# Antibody substitutions against a peptidase C39 domain-containing protein

The target was a peptidase C39 domain-containing protein from unclassified Candidatus Peregrinibacteria.

Target sequence: MDRLPVRSSAQTENWLCGPMGLKMVMQYLGKRSHERKIARLARATQEYGTTGEGLIFAAKQYGFHEAHIRDHSTIDDIRTFIHNRRMPVIVDYWSGDDGHYSVVTGIDDEDDENIHFQDPALGHECSWPINDFLRNWFDFETPYLVNKEDIILQRMIVLQNHITQTRTDIQKTLS

Starting antibody Fv, with heavy (HC) and light (LC) chains each numbered sequentially: VH: QVQLQESGPGLVAPSQSLSITCTVSGFSLTRYAINWVRQPPGKGLEWLGMIIGIELTFYNSALKSRLSISKDNSKSQVFLKMNSLHTDDTARYYCARGSRKGKGYWGQGTTLTVSS VL: DIVLTQSPASLSASVGETVTITCRASGNLFFLVAWYQQKQGKSPQLLVYYAKNLVDGVPSRFSGSGSGTQYSLKINSLQPEDFGSYYCQHRGLIERTFGGGTKLEIK

Backbone model:
Amino acid sequence: MDRLPVRSSAQTENWLCGPMGLKMVMQYLGKRSHERKIARLARATQEYGTTGEGLIFAAKQYGFHEAHIRDHSTIDDIRTFIHNRRMPVIVDYWSGDDGHYSVVTGIDDEDDENIHFQDPALGHECSWPINDFLRNWFDFETPYLVNKEDIILQRMIVLQNHITQTRTDIQKTLS
Amino acid sequence: QVQLQESGPGLVAPSQSLSITCTVSGFSLTRYAINWVRQPPGKGLEWLGMIIGIELTFYNSALKSRLSISKDNSKSQVFLKMNSLHTDDTARYYCARGSRKGKGYWGQGTTLTVSS
Amino acid sequence: DIVLTQSPASLSASVGETVTITCRASGNLFFLVAWYQQKQGKSPQLLVYYAKNLVDGVPSRFSGSGSGTQYSLKINSLQPEDFGSYYCQHRGLIERTFGGGTKLEIK
Repeated sequence: MDRLPVRSSAQTENWLCGPMGLKMVMQYLGKRSHERKIARLARATQEYGTTGEGLIFAAKQYGFHEAHIRDHSTIDDIRTFIHNRRMPVIVDYWSGDDGHYSVVTGIDDEDDENIHFQDPALGHECSWPINDFLRNWFDFETPYLVNKEDIILQRMIVLQNHITQTRTDIQKTLS
Repeated sequence: QVQLQESGPGLVAPSQSLSITCTVSGFSLTRYAINWVRQPPGKGLEWLGMIIGIELTFYNSALKSRLSISKDNSKSQVFLKMNSLHTDDTARYYCARGSRKGKGYWGQGTTLTVSS
Repeated sequence: DIVLTQSPASLSASVGETVTITCRASGNLFFLVAWYQQKQGKSPQLLVYYAKNLVDGVPSRFSGSGSGTQYSLKINSLQPEDFGSYYCQHRGLIERTFGGGTKLEIK
């Protein structure tokens, strides 16, 4: 399966994976943006990183009025956005010691294969087995990691539902 | 100032149980994963397990039948319990905080000797 | 489960030399690799996380690299304070395996 052509970018600080993920999706959609401005709009901090709500606020300030959070998402939801809608999504997942944001650019057809990311912490593409990703597809609300209700389960962040709003040069292929 | 300090019994007989406490300060225990690692004398590091969030725990598969990790967020304490001790469990035991920024914080460790 | 094989087990080198320590895994680590330095009698200290990212304050003569099943730590222009033991670690969610270690001795 072809991957969506999201250009890689590396986060400039270890707490900026959310803003950089958002920058990469906006760039794919034809919107110029800057990691530092996104971080300010999203109220990112060195201690707590960036909330999903902060990313949505920042995306809306850039004109993505349909931007929204989807919790309890499924692998099939990812396939719908990637395959059917050609729309990269940001996923919030546990990357060993901490929560992390990456941009999904592809997902293989078979469930025992891979999901593909542009990872802001690496500054390049990487892949995980779908089952390993699914087992890690959680994070915690900060600073309130004291209750089950603080668990963020299977969250993805969507800037828009279809590729028609922000980049007319993506083109009416109406030849 | 971020600190972690391990405390334990020092000397324990075989077949008994171990309880080691990691007391933390300078950060919220609810925000970070805490890992347990041990090092037998003259040997390498061995990961024992970790606790994340409310009480999501993961254990070294070779040891998991004997291990239990828990915490008390209000007391800023993490507990390592190990059953059915063997002389091979003699080691220095560390607790360590995972880090969003890559910087790691380790306690100084506490030595456990398992001997008759 | 993932097995890490670290090589060499021990190494002697002179100040100013460049050394490379290798960590080979029985399966793909997906860049979830850390490198630690441990000086005798001290707790381990993290040098590198996520395969190639240096911890703040670690000298730039240290570098991490690799992908898939093989990762390396390189120390350029070795200094006297660099001797000690080095460990790689797979930082998986379910299990976190250390390599067997490399003792680096200064000639």

Every structure and effect described here was predicted, and none was measured.

## HC I54Q + LC F31M

The first mutant replaced HC I54, which lay against target V146, N147 and K148, and LC F31, which lay against target L122, H124 and C126. The predicted effect was strongly negative. No reliable binding pose emerged, so the loss could not be traced to either substitution. The starting design remained the parent sequence.

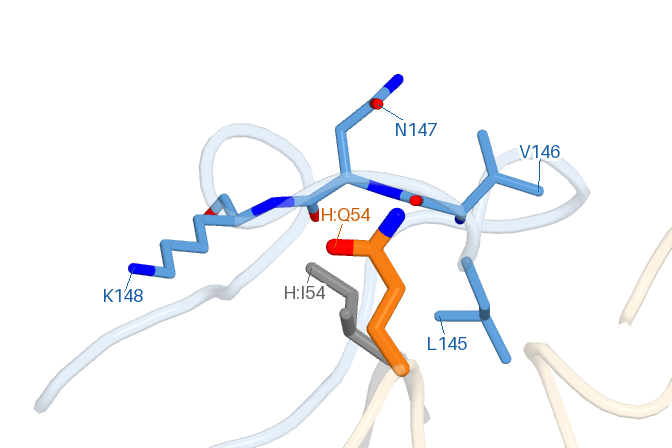
HC I54Q is overlaid on the parent pose near target L145 to K148, with the old side chain gray, the new one orange and target residues blue. These views use one predicted model apiece and draw its polar contacts as dashes; a bond that most other predictions lack is treated as absent in the text.

## LC F31V + LC Y50V

LC F31 was changed again, now with LC Y50, which hydrogen-bonded to target D119 and packed against D119, A121 and L122. Predicted affinity decreased sharply, and the pair was dropped. The complex could not be modelled with confidence. Valine has neither the reach of these rings nor a hydroxyl, so either substitution could have been responsible.

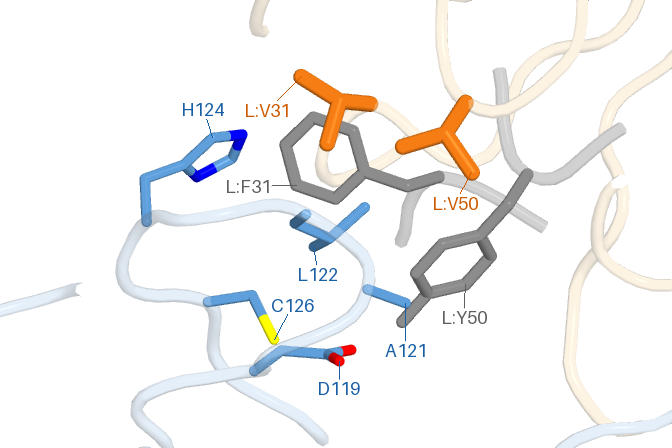
LC F31V and Y50V are shown with target D119, A121, L122, H124 and C126.

## LC F30S

In CDR-L1, LC F30 rested on target S127, W128 and P129. Replacing it with serine was predicted to be very helpful, and this mutant became the parent sequence.

Of those partners, S30 kept only W128. Elsewhere, HC R31 gained a salt bridge to target E47, and LC L93 lost contact with target N136. The bulky ring may have kept the antibody from settling well, although the contacts alone did not explain so large a gain.

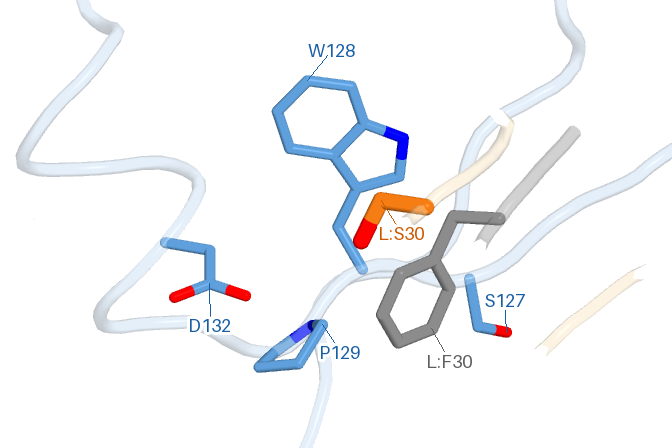
LC F30S is shown with target S127, W128, P129 and D132.

## HC I54D + LC N28R

In the new parent, HC I54 touched target V146 and N147, and LC N28 touched target P129. Predicted affinity increased with this pair, and both substitutions were carried forward.

D54 only grazed V146. R28 retained P129 and added hydrogen bonds to target N114 and the backbone of S127, while HC R31 picked up target Y144. Arginine's long reach and hydrogen-bond donors offered a plausible explanation, but neither substitution was tested alone.

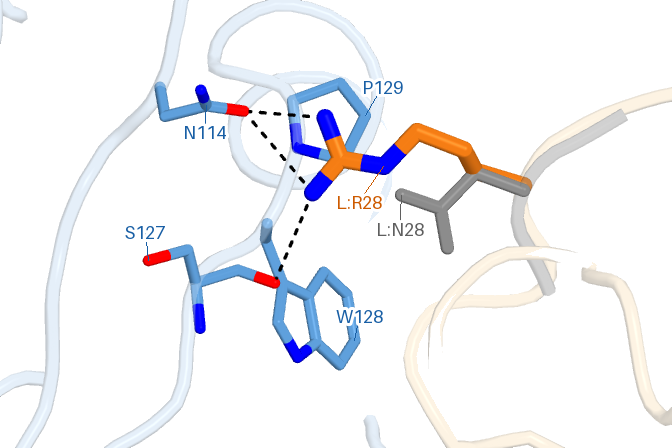
LC N28R is shown with target N114, S127, W128 and P129.

## HC K101F

HC K101, in CDR-H3, formed backbone hydrogen bonds with target N14 and D98, packed against N14 and W15, and made a salt bridge to D98. Phenylalanine was predicted to be very harmful and was not kept.

The ring still touched N14 and W15, but the polar links vanished, as did the LC R28 bond to target N114 and an LC S30 backbone bond to target W128. In this setting, the ring apparently gained too little packing to compensate.

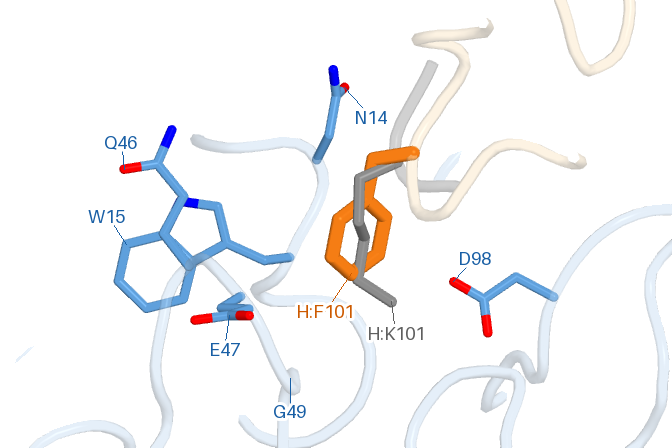
HC K101F is shown with target N14, W15, Q46, E47, G49 and D98.

## HC D54N + LC Y49N

HC D54 lay at the edge of target V146, and the framework residue LC Y49 hydrogen-bonded to target N14. Changing both had a large negative predicted effect, so the parent sequence stood.

N54 bonded to the backbone of target P143, but N49 found no stable partner. The antibody shifted, and HC R100 and K101 both lost their salt bridges to target D98. Asparagine may have been too short to replace the tyrosine, though the two effects could not be separated.

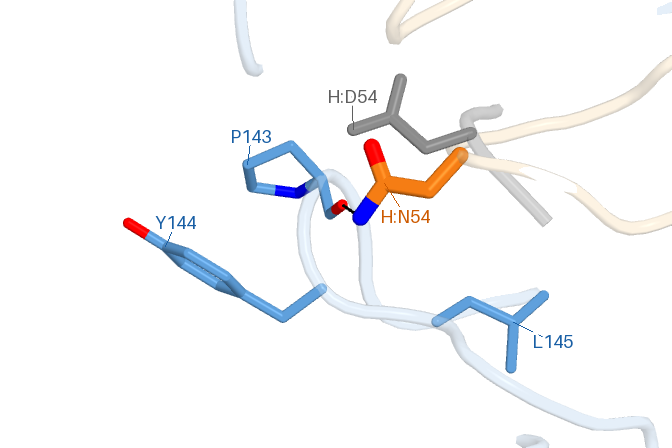
HC D54N is shown near target P143, Y144 and L145, with the parent overlaid on the new pose.

## LC Y50L + LC N53L

LC Y50 hydrogen-bonded to target D119 and packed against S95, D119, A121 and L122, whereas LC N53 just brushed A121. Predicted affinity fell steeply with two leucines, and neither was retained.

L53 packed against A121 and L122, but L50 made only faint contacts and lost D119. Leucine cannot donate a side-chain hydrogen bond to a carboxylate, which made position 50 the likelier cause.

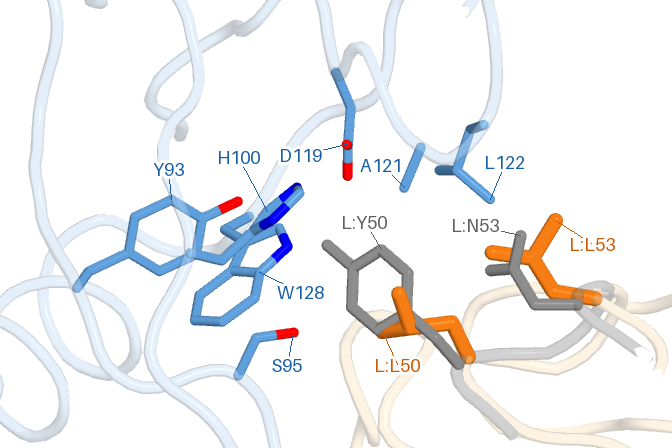
LC Y50L and N53L are shown with target residues including S95, D119, A121 and L122.

## HC Y32L + LC Y49E

This mutant altered HC Y32, in marginal contact with target E47, and LC Y49, the partner of target N14. The combination was predicted to be very harmful and was discarded.

Neither new residue held a steady contact with the target. HC R31 gained a salt bridge to target D98, but HC K101 lost its backbone bond there. Removing Y49 was again a possible cause.

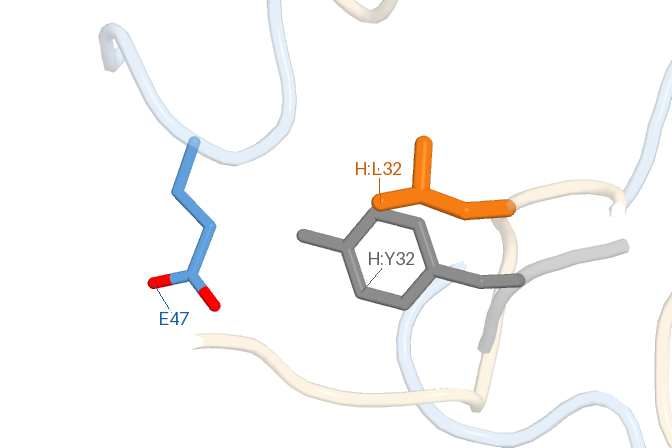
HC Y32L is shown with target E47.

## LC Y49L

Here LC Y49, with its hydrogen bond to target N14, was changed alone. The predicted effect was strongly negative, and tyrosine stayed.

L49 made no lasting target contact, and the pose moved. HC K101 lost hold of N14, while HC R100 found new hydrogen bonds to target S95 and H100. Together with the asparagine and glutamate mutants, this suggested that Y49 helped position the antibody against the N14 loop.

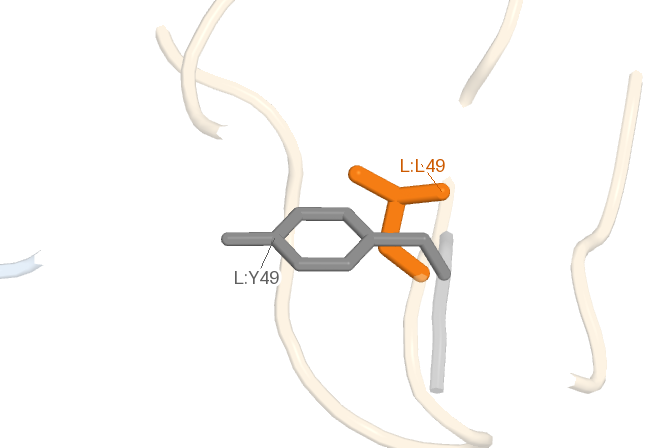
LC Y49L is shown with the parent overlaid on the new pose and no target residue close enough to draw.

## LC S30P

LC S30 packed against target W128 and formed a backbone hydrogen bond with it. Proline greatly decreased predicted affinity and was rejected.

No trustworthy pose was obtained. Proline lacks a backbone NH and restricts loop geometry, either of which might have disrupted the fit against W128.

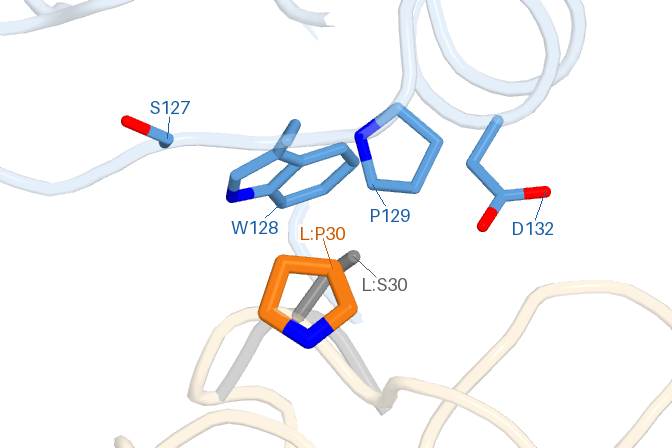
LC S30P is shown with target S127, W128, P129 and D132.

## HC K101F + LC S30N

HC K101, which engaged target N14, W15 and D98, was again replaced, this time along with LC S30 beside target W128. The predicted effect was positive, and the double mutant became the parent sequence.

N30 kept the W128 packing and hydrogen-bonded to target D132. F101 gave up the salt bridge but now preserved both backbone bonds and packed against target N14, W15, Q46, Y48, G49 and D98. HC R100 also gained bonds to the backbone of target E47 and Y48.

Since K101F alone was predicted to be harmful, its effect seemed to depend on context. N30 may have supported a pose that seated the ring, but S30N was never tried alone.

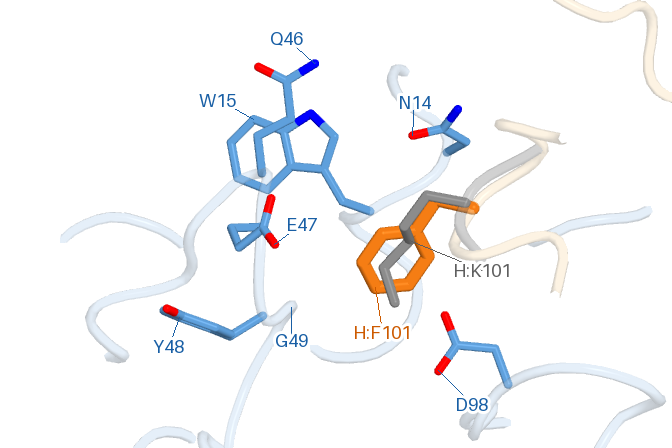
HC K101F is shown with target N14, W15, Q46 to G49 and D98.

## LC R28Y + LC L32P

LC R28 bonded to target N114 and S127 and touched P129, while LC L32 packed against target S95 and W128. Substituting both was predicted to be very harmful, leaving the parent unchanged.

The antibody could not be placed with confidence. Loss of the arginine's bonds, distortion of CDR-L1 by proline, or both could have been responsible.

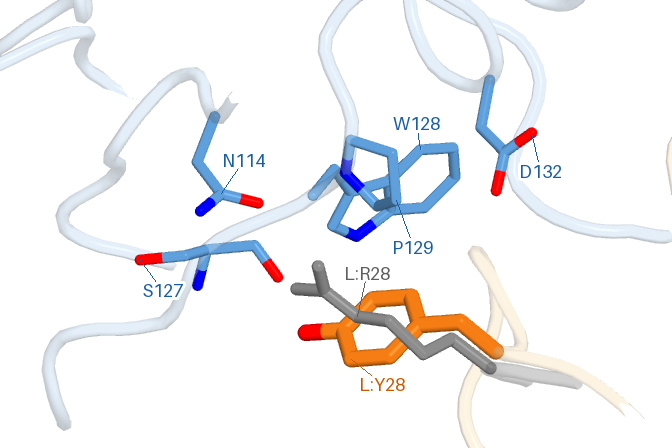
LC R28Y is overlaid on the parent pose near target N114, S127, W128, P129 and D132.

## LC N53L

LC N53, still in slight contact with target A121, was now replaced alone. The substitution was predicted to be harmless, but offered no clear gain and was not adopted.

L53 packed against A121, while HC T30 lost its backbone bond to target L145. This tolerance pointed to Y50L as the main problem in the earlier leucine pair, although the parent had since changed.

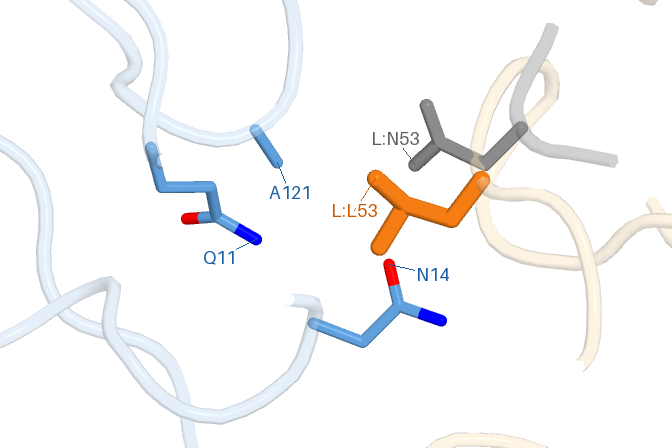
LC N53L is shown with target Q11, N14 and A121.

## HC R31E

HC R31 packed against target Y48 and P143, hydrogen-bonding to Y48 and the P143 backbone. Reversing its charge left predicted affinity about the same, and arginine was retained.

E31 kept only the P143 packing. HC R100 lost its bonds to target E47 and Y48, while HC S99 gained one to target D97. The arginine's contacts were apparently dispensable, or their loss was offset.

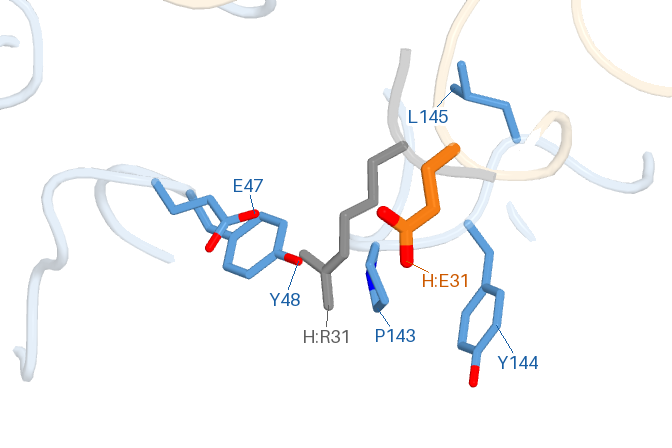
HC R31E is shown with target E47, Y48, P143, Y144 and L145.

## The best design and what the predictions favored

The best design carried HC I54D + HC K101F + LC N28R + LC F30N. Its interface was modelled with confidence, and its predicted affinity was far above that of the starting design.

Final sequence: VH: QVQLQESGPGLVAPSQSLSITCTVSGFSLTRYAINWVRQPPGKGLEWLGMIIGDELTFYNSALKSRLSISKDNSKSQVFLKMNSLHTDDTARYYCARGSRFGKGYWGQGTTLTVSS VL: DIVLTQSPASLSASVGETVTITCRASGRLNFLVAWYQQKQGKSPQLLVYYAKNLVDGVPSRFSGSGSGTQYSLKINSLQPEDFGSYYCQHRGLIERTFGGGTKLEIK

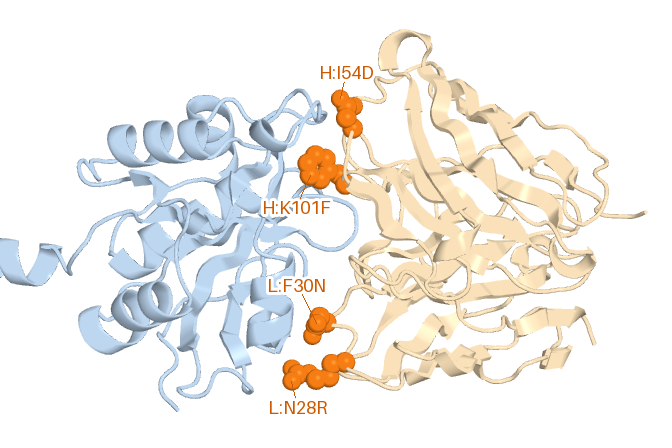
The final complex is shown with the target pale blue, the antibody pale orange and the substituted side chains as orange spheres.

Along target S127 to D132, the predictions favored a small polar residue at LC 30 over phenylalanine or proline, with arginine at LC 28 reaching target N114. They also favored keeping aromatics at LC 31 against target L122, H124 and C126, at LC 50 bonding to target D119, and at LC 49 near target N14. The evidence for F31 came only from double mutants, and Y49 was supported by its substitutions rather than by a clear contact in the final model.

The acidic target pair D97 and D98 was met by LC R91, LC R96 and HC R100, though these arginines were never varied. Phenylalanine at HC 101 was favored only alongside LC N30, where it kept its backbone bonds to target N14 and D98. HC 31 and LC 53 tolerated the changes tried, and the best design did without a hydrophobic side chain at HC 54. The predictions argued against proline in CDR-L1 and against shrinking the aromatics at LC 31, 49 and 50.